The target is an acyl carrier protein from Luteibacter, or possibly one domain of it, and the binder is a nanobody.

Target sequence: MPIPKDRQILSLGQIFDASYRPDEIDFEVFSELLTHVSQELGIPRGLLRPTDRFDVELAPGIGNEWDSGIGILVLDMQRFAKRKGRPVDRELVSLDDYLRFMSEVYE

Starting nanobody: QVQLVEYGGGSVQAGGYLRLSCVASGSTFFIYRMGWYRQAPGKERELVASISRRGSTNYADSVKGRFTISRDNAKNTVYLQMNSLKPEDTAVYYCAAEKPLYPDKDYWGQGTQVTVSS

Residues are numbered sequentially along each chain, not by an antibody scheme. The site on the target is mostly helical, taking in Glu28, Val29, Glu32, Leu33, His36, Gln39, Asp76, Arg79, Phe80, Arg83, Tyr98 and Met102, with Asp26, Tyr106 and Glu107 in loops. All structures and outcomes here are computed, and none is a laboratory measurement.

Each mutant is built on the best design so far, the incumbent, and compared with it. Replacements are always in the nanobody.

Q: What is the predicted verdict on R54L, in CDR2: a help, a hindrance, or neither?

A: A help. The starting design has no dependable modelled pose, whereas the mutant settles with Leu54 against the target's Glu107. Arginine might seem the natural partner for a glutamate, but a shorter, less flexible side chain may fit better here. R54L is carried forward in the new incumbent.

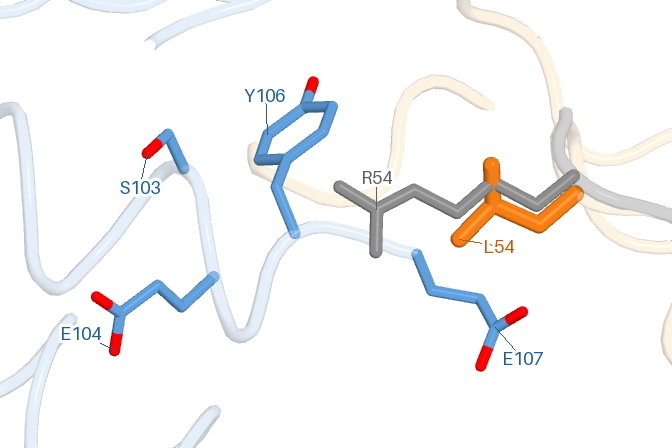
R54L near the target's Ser103, Glu104, Tyr106 and Glu107, with the old side chain gray, the new one orange and target residues blue. The close-ups each come from a single predicted structure, whose polar contacts are dashed; the text follows the consensus of the predictions, so the two can differ.

Q: Does S52N, also in CDR2, leave predicted affinity intact?

A: Yes, essentially. Ser52 lies against the target's Glu107 and hydrogen-bonds to it, while asparagine only grazes it. That bond therefore seems dispensable, but with nothing gained, serine stays.

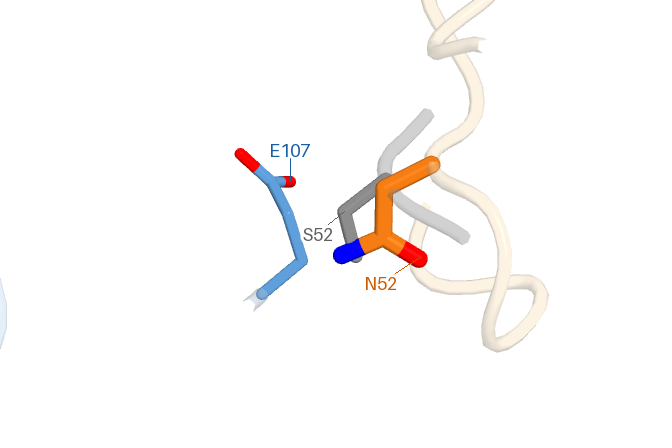
S52N beside the target's Glu107.

Q: Assume I31V is introduced in CDR1. Is binding predicted to drop?

A: No, it is predicted to stay level. Valine rests on the target's Glu28 and Glu32 just as isoleucine does, so the extra carbon appears unnecessary. The binder's Arg53 also picks up contact with the target's Glu107, to no evident benefit. The incumbent keeps Ile31.

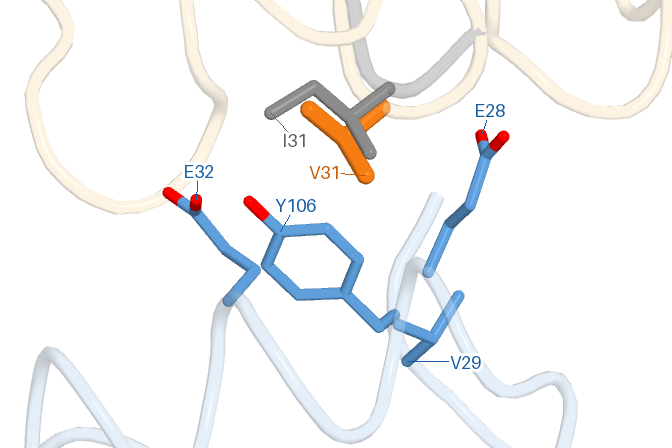
I31V with the target's Glu28, Val29, Glu32 and Tyr106.

Q: Claim: the CDR3 mutant K99H and the incumbent are predicted to bind about equally. True or false?

A: False; the mutant is predicted to bind far worse. Lys99 packs against the target's Glu32 and forms a salt bridge with it. Histidine is shorter and mostly uncharged at neutral pH, so it probably cannot sustain that pairing, and no reliable pose remains.

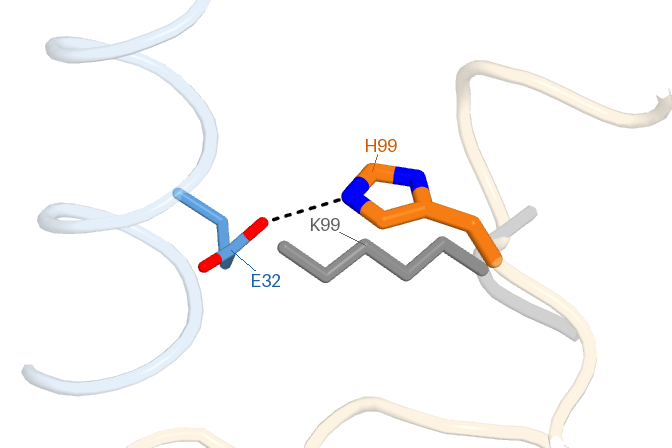
K99H beside the target's Glu32.

Q: Is L101Y/P103Y, in CDR3, expected to bind less or more avidly than the incumbent?

A: Far less avidly. Leu101 nestles among the target's Glu32, His36, Phe80 and Tyr106, with a backbone hydrogen bond to Arg79, which the binder's Pro103 just brushes. With two tyrosines, no convincing placement emerges. Crowding is plausible, though neither replacement can be blamed individually.

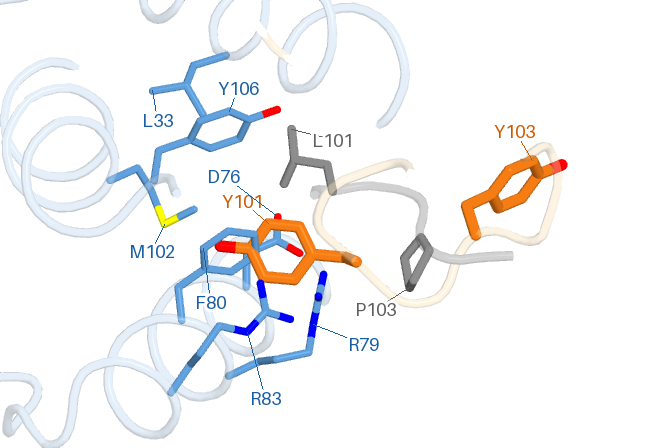
L101Y/P103Y laid onto the incumbent's pose, near the target's Leu33, Arg79, Phe80 and Tyr106.

Q: Is L101Q predicted to help, hinder, or do neither?

A: It hinders badly in the prediction, and the pose becomes uncertain. Glutamine is close to leucine in size but puts a polar amide among the target's aromatic rings. This suggests that position 101 needs a hydrophobic side chain as well as a suitable shape.

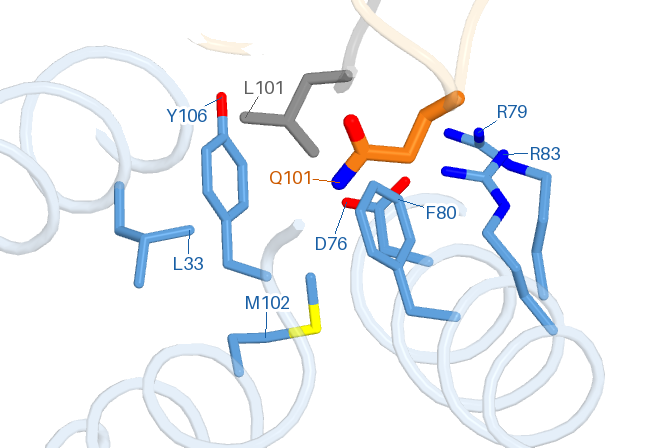
L101Q laid onto the incumbent's pose, near the target's Leu33, Phe80, Met102 and Tyr106.

Q: Does modelled affinity survive S52Y?

A: No, it falls steeply. Serine's contact with the target's Glu107 gives way to no settled arrangement at all. Since asparagine is tolerated with hardly any contact, the likelier problem is tyrosine's bulk rather than the missing hydrogen bond.

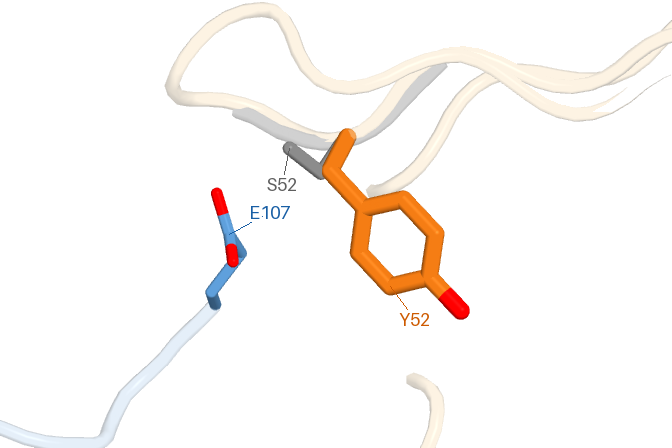
S52Y laid onto the incumbent's pose, beside the target's Glu107.

Q: Suppose F30Y/P100A is introduced, spanning CDR1 and CDR3. Is binding predicted to drop?

A: Yes, it is predicted to drop. In the incumbent, Phe30 leans on the target's Glu28, while Pro100 packs against Phe80, Tyr106 and Glu107 and accepts a backbone hydrogen bond from Arg79. The mutant lacks a trustworthy pose. Alanine may loosen a loop that proline holds rigid, but the two effects cannot be separated.

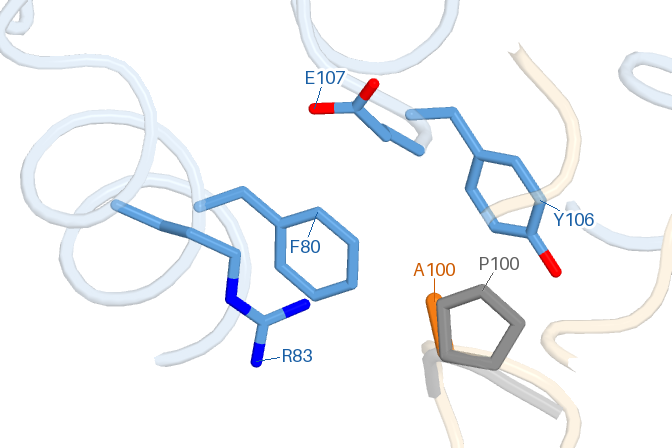
P100A with the target's Phe80, Arg83, Tyr106 and Glu107.

Q: True or false: P100H/Y102N, in CDR3, matches the incumbent in predicted binding?

A: False; its predicted binding is much weaker, with no clear docking position. Besides losing the proline, it gives up Tyr102, which lies against the target's His36 and hydrogen-bonds to both His36 and Gln39. Asparagine is polar but probably too short to do the same. Either replacement could be responsible.

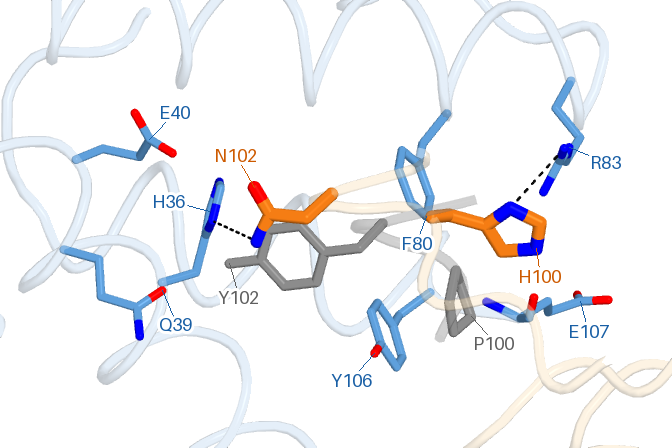
P100H/Y102N with the target's His36, Gln39, Phe80 and Tyr106.

Q: Should we expect F30D to bind less or more avidly than the incumbent?

A: About equally, by the prediction. Phenylalanine's packing on the target's Glu28 disappears, and aspartate makes no lasting contact. Meanwhile the binder's Arg53 gains a salt bridge to the target's Asp26 and contact with Glu107. The ring may matter little, or these gains may offset its loss. The incumbent stands.

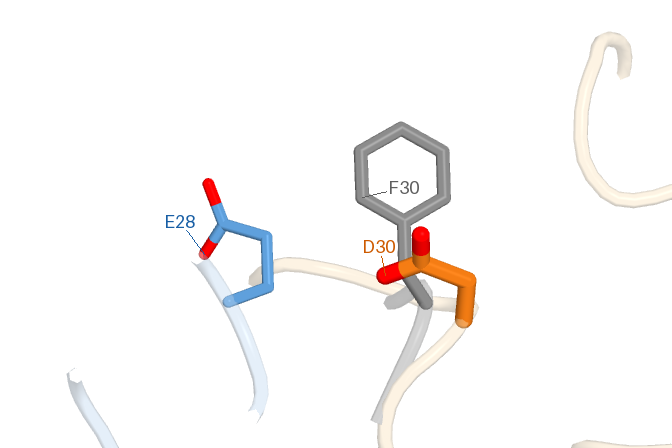
F30D beside the target's Glu28.

Q: What is the computed verdict on Y102L: help, hindrance, or neither?

A: A severe hindrance. Leucine has neither a flat ring to lay against the target's His36 nor a hydroxyl for His36 and Gln39, and the pose is no longer secure. Hydrophobicity alone appears insufficient here.

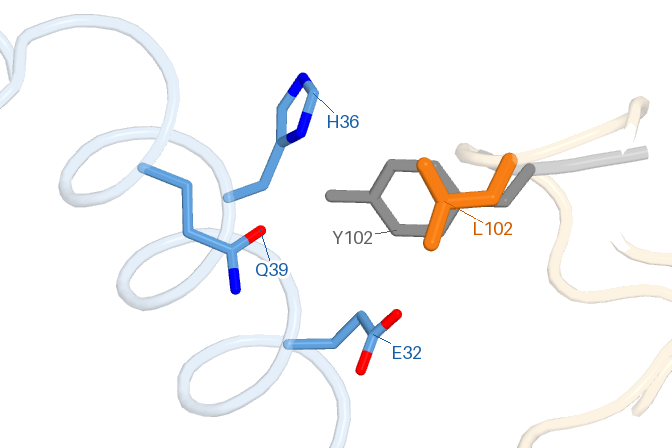
Y102L with the target's Glu32, His36 and Gln39.

Q: Does P100L leave predicted affinity intact?

A: No, predicted affinity drops sharply, and the nanobody finds no firm placement. This mutant isolates position 100. Leucine is hydrophobic too, so proline's value probably lies in its compact ring and constrained backbone, which fit against the target's Phe80 and Tyr106 while presenting a carbonyl to Arg79.

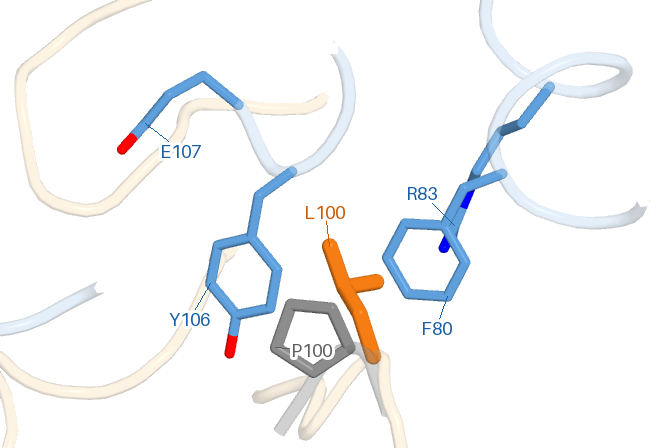
P100L with the target's Phe80, Arg83, Tyr106 and Glu107.

Q: Assume I31Y/P100T is introduced. Is binding predicted to drop?

A: Yes, by a wide margin, with no credible pose. Tyrosine brings extra bulk where Ile31 meets the target's Glu28 and Glu32, and threonine removes the proline ring beside Phe80. Every mutant lacking Pro100 fares poorly, so this one says little about Tyr31 itself.

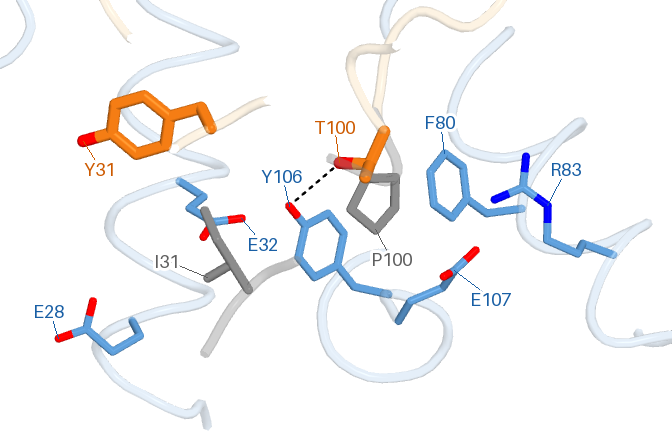
I31Y/P100T with the target's Glu28, Glu32, Phe80 and Tyr106.

Q: Claim: Y102E and the incumbent bind about equally in the model. True or false?

A: False; the mutant is predicted to bind worse, though the loss is smaller than with leucine. Glutamate could accept hydrogen bonds from the target's His36 or Gln39, but it lacks the ring and brings negative charge near Glu32. Either may explain why tyrosine's contacts give way to an uncertain pose.

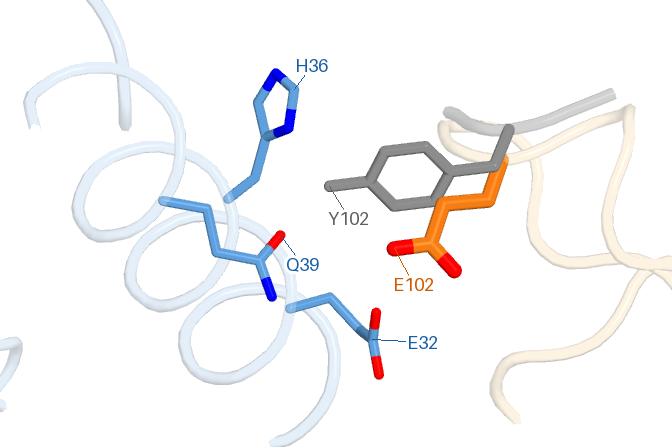
Y102E with the target's Glu32, His36 and Gln39.

Q: May I ask whether R53W, in CDR2, is predicted to bind less or more avidly than the incumbent?

A: Much less avidly. Arg53 hydrogen-bonds to the backbone of the target's Tyr106, in an acidic neighbourhood that includes Asp26 and Glu107. Tryptophan is rigid, broad and uncharged, which may suit this spot poorly, and the model cannot place the mutant with confidence.

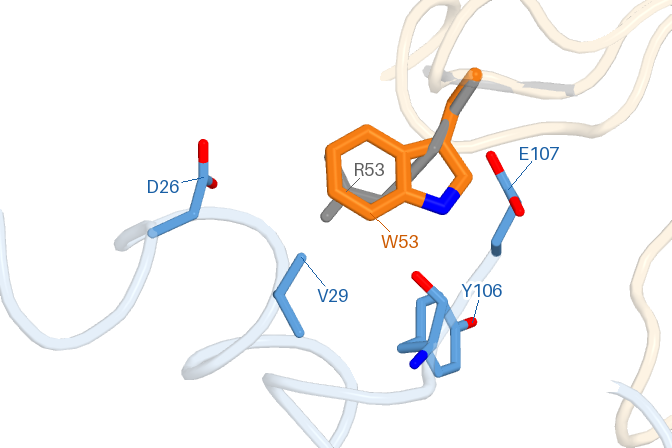
R53W laid onto the incumbent's pose, with the target's Asp26, Val29, Tyr106 and Glu107.

Q: And the predicted verdict on Y102F: a help, a hindrance, or neither?

A: A hindrance, though milder than leucine. Phenylalanine retains the ring that can lie on the target's His36, yet the pose is still unreliable. Only the hydroxyl is missing, which suggests that its hydrogen bonds to His36 and Gln39 matter.

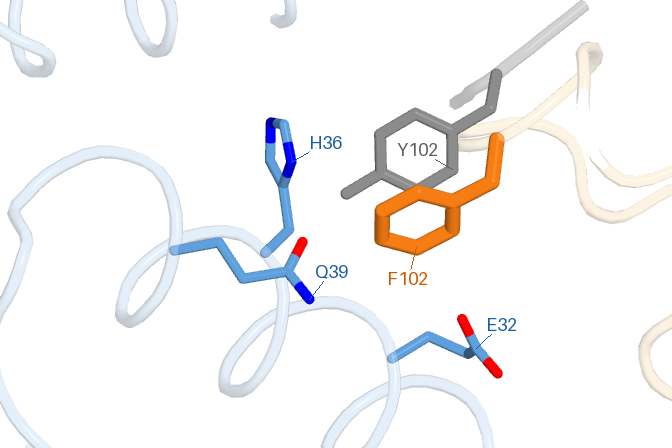
Y102F with the target's Glu32, His36 and Gln39.

Q: Does F30G/D106L, spanning CDR1 and CDR3, leave predicted affinity where it was?

A: No, predicted affinity rises greatly. Gly30 scarcely reaches the target's Glu28, but the binder's Thr28 now packs there, and its Arg53 forms a salt bridge with the target's Asp26. The binder's position 106 makes no steady target contact as either aspartate or leucine.

Glycine may let CDR1 settle differently, and losing an aspartate may help against an acidic target, but neither replacement is tested alone. The same salt bridge appears with F30D without any improvement, so it is unlikely to be the whole explanation. Both replacements pass into the new incumbent.

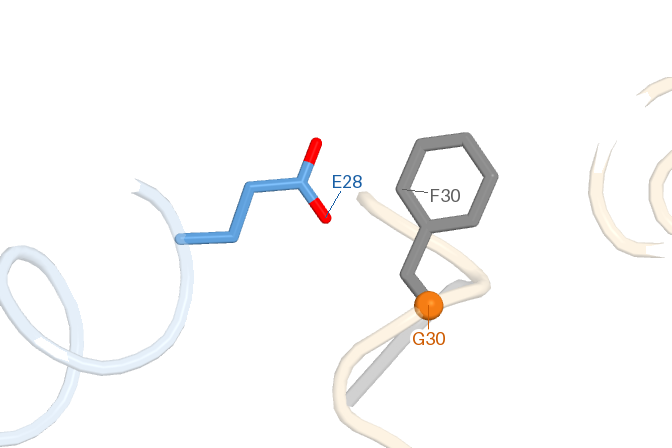
F30G beside the target's Glu28.

Q: Suppose K99R is introduced. Is binding predicted to drop?

A: No, it is predicted to rise. Arg99 keeps the salt bridge to the target's Glu32, although lysine's packing against that residue is lost. The contacts alone do not explain the gain; arginine's guanidinium group may engage the carboxylate with better geometry. Alongside the histidine result, this points to a long, positive side chain. K99R joins the incumbent.

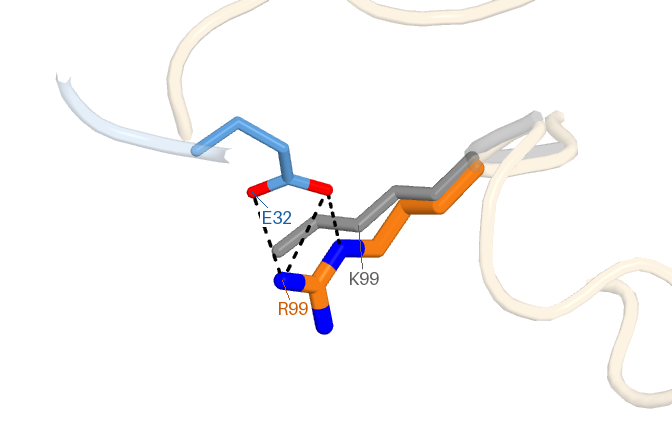
K99R beside the target's Glu32.

Q: Which design is best overall?

A: The one carrying F30G/R54L/K99R/D106L. It is predicted to bind far better than the starting nanobody, although confidence in its modelled interface is only moderate.

Final sequence: QVQLVEYGGGSVQAGGYLRLSCVASGSTFGIYRMGWYRQAPGKERELVASISRLGSTNYADSVKGRFTISRDNAKNTVYLQMNSLKPEDTAVYYCAAERPLYPDKLYWGQGTQVTVSS

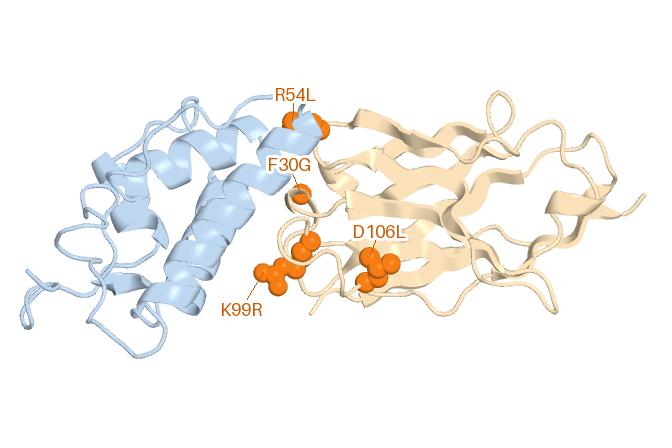
The whole final complex, with the target pale blue, the binder pale orange and side chains that differ from the start shown as orange spheres.

Q: What does this target want from a binder?

A: The predictions favor an interface centred on CDR3. Position 99 needs a long positive side chain, preferably arginine, for the target's Glu32. The binder's Pro100 and Leu101 supply compact hydrophobic packing against the target's Phe80 and Tyr106, with backbone hydrogen bonds to Arg79. Position 102 needs tyrosine, apparently for both ring and hydroxyl, to engage His36 and Gln39.

In CDR2, they favor a small residue at 52, arginine at 53 to pair with the target's Asp26, and leucine at 54 against its Glu107. In CDR1, isoleucine or valine suits position 31, and position 30 needs no aromatic ring. Glycine there and leucine at the binder's 106 are supported only as a pair. The binder's Arg33 hydrogen-bonds to the backbone of the target's Glu107 but sits near the like-charged Arg83, a compromise that remains untested.

The predictions argue against large aromatics at 52 or 53, histidine at 99, a polar side chain at 101, and giving up either Pro100 or Tyr102.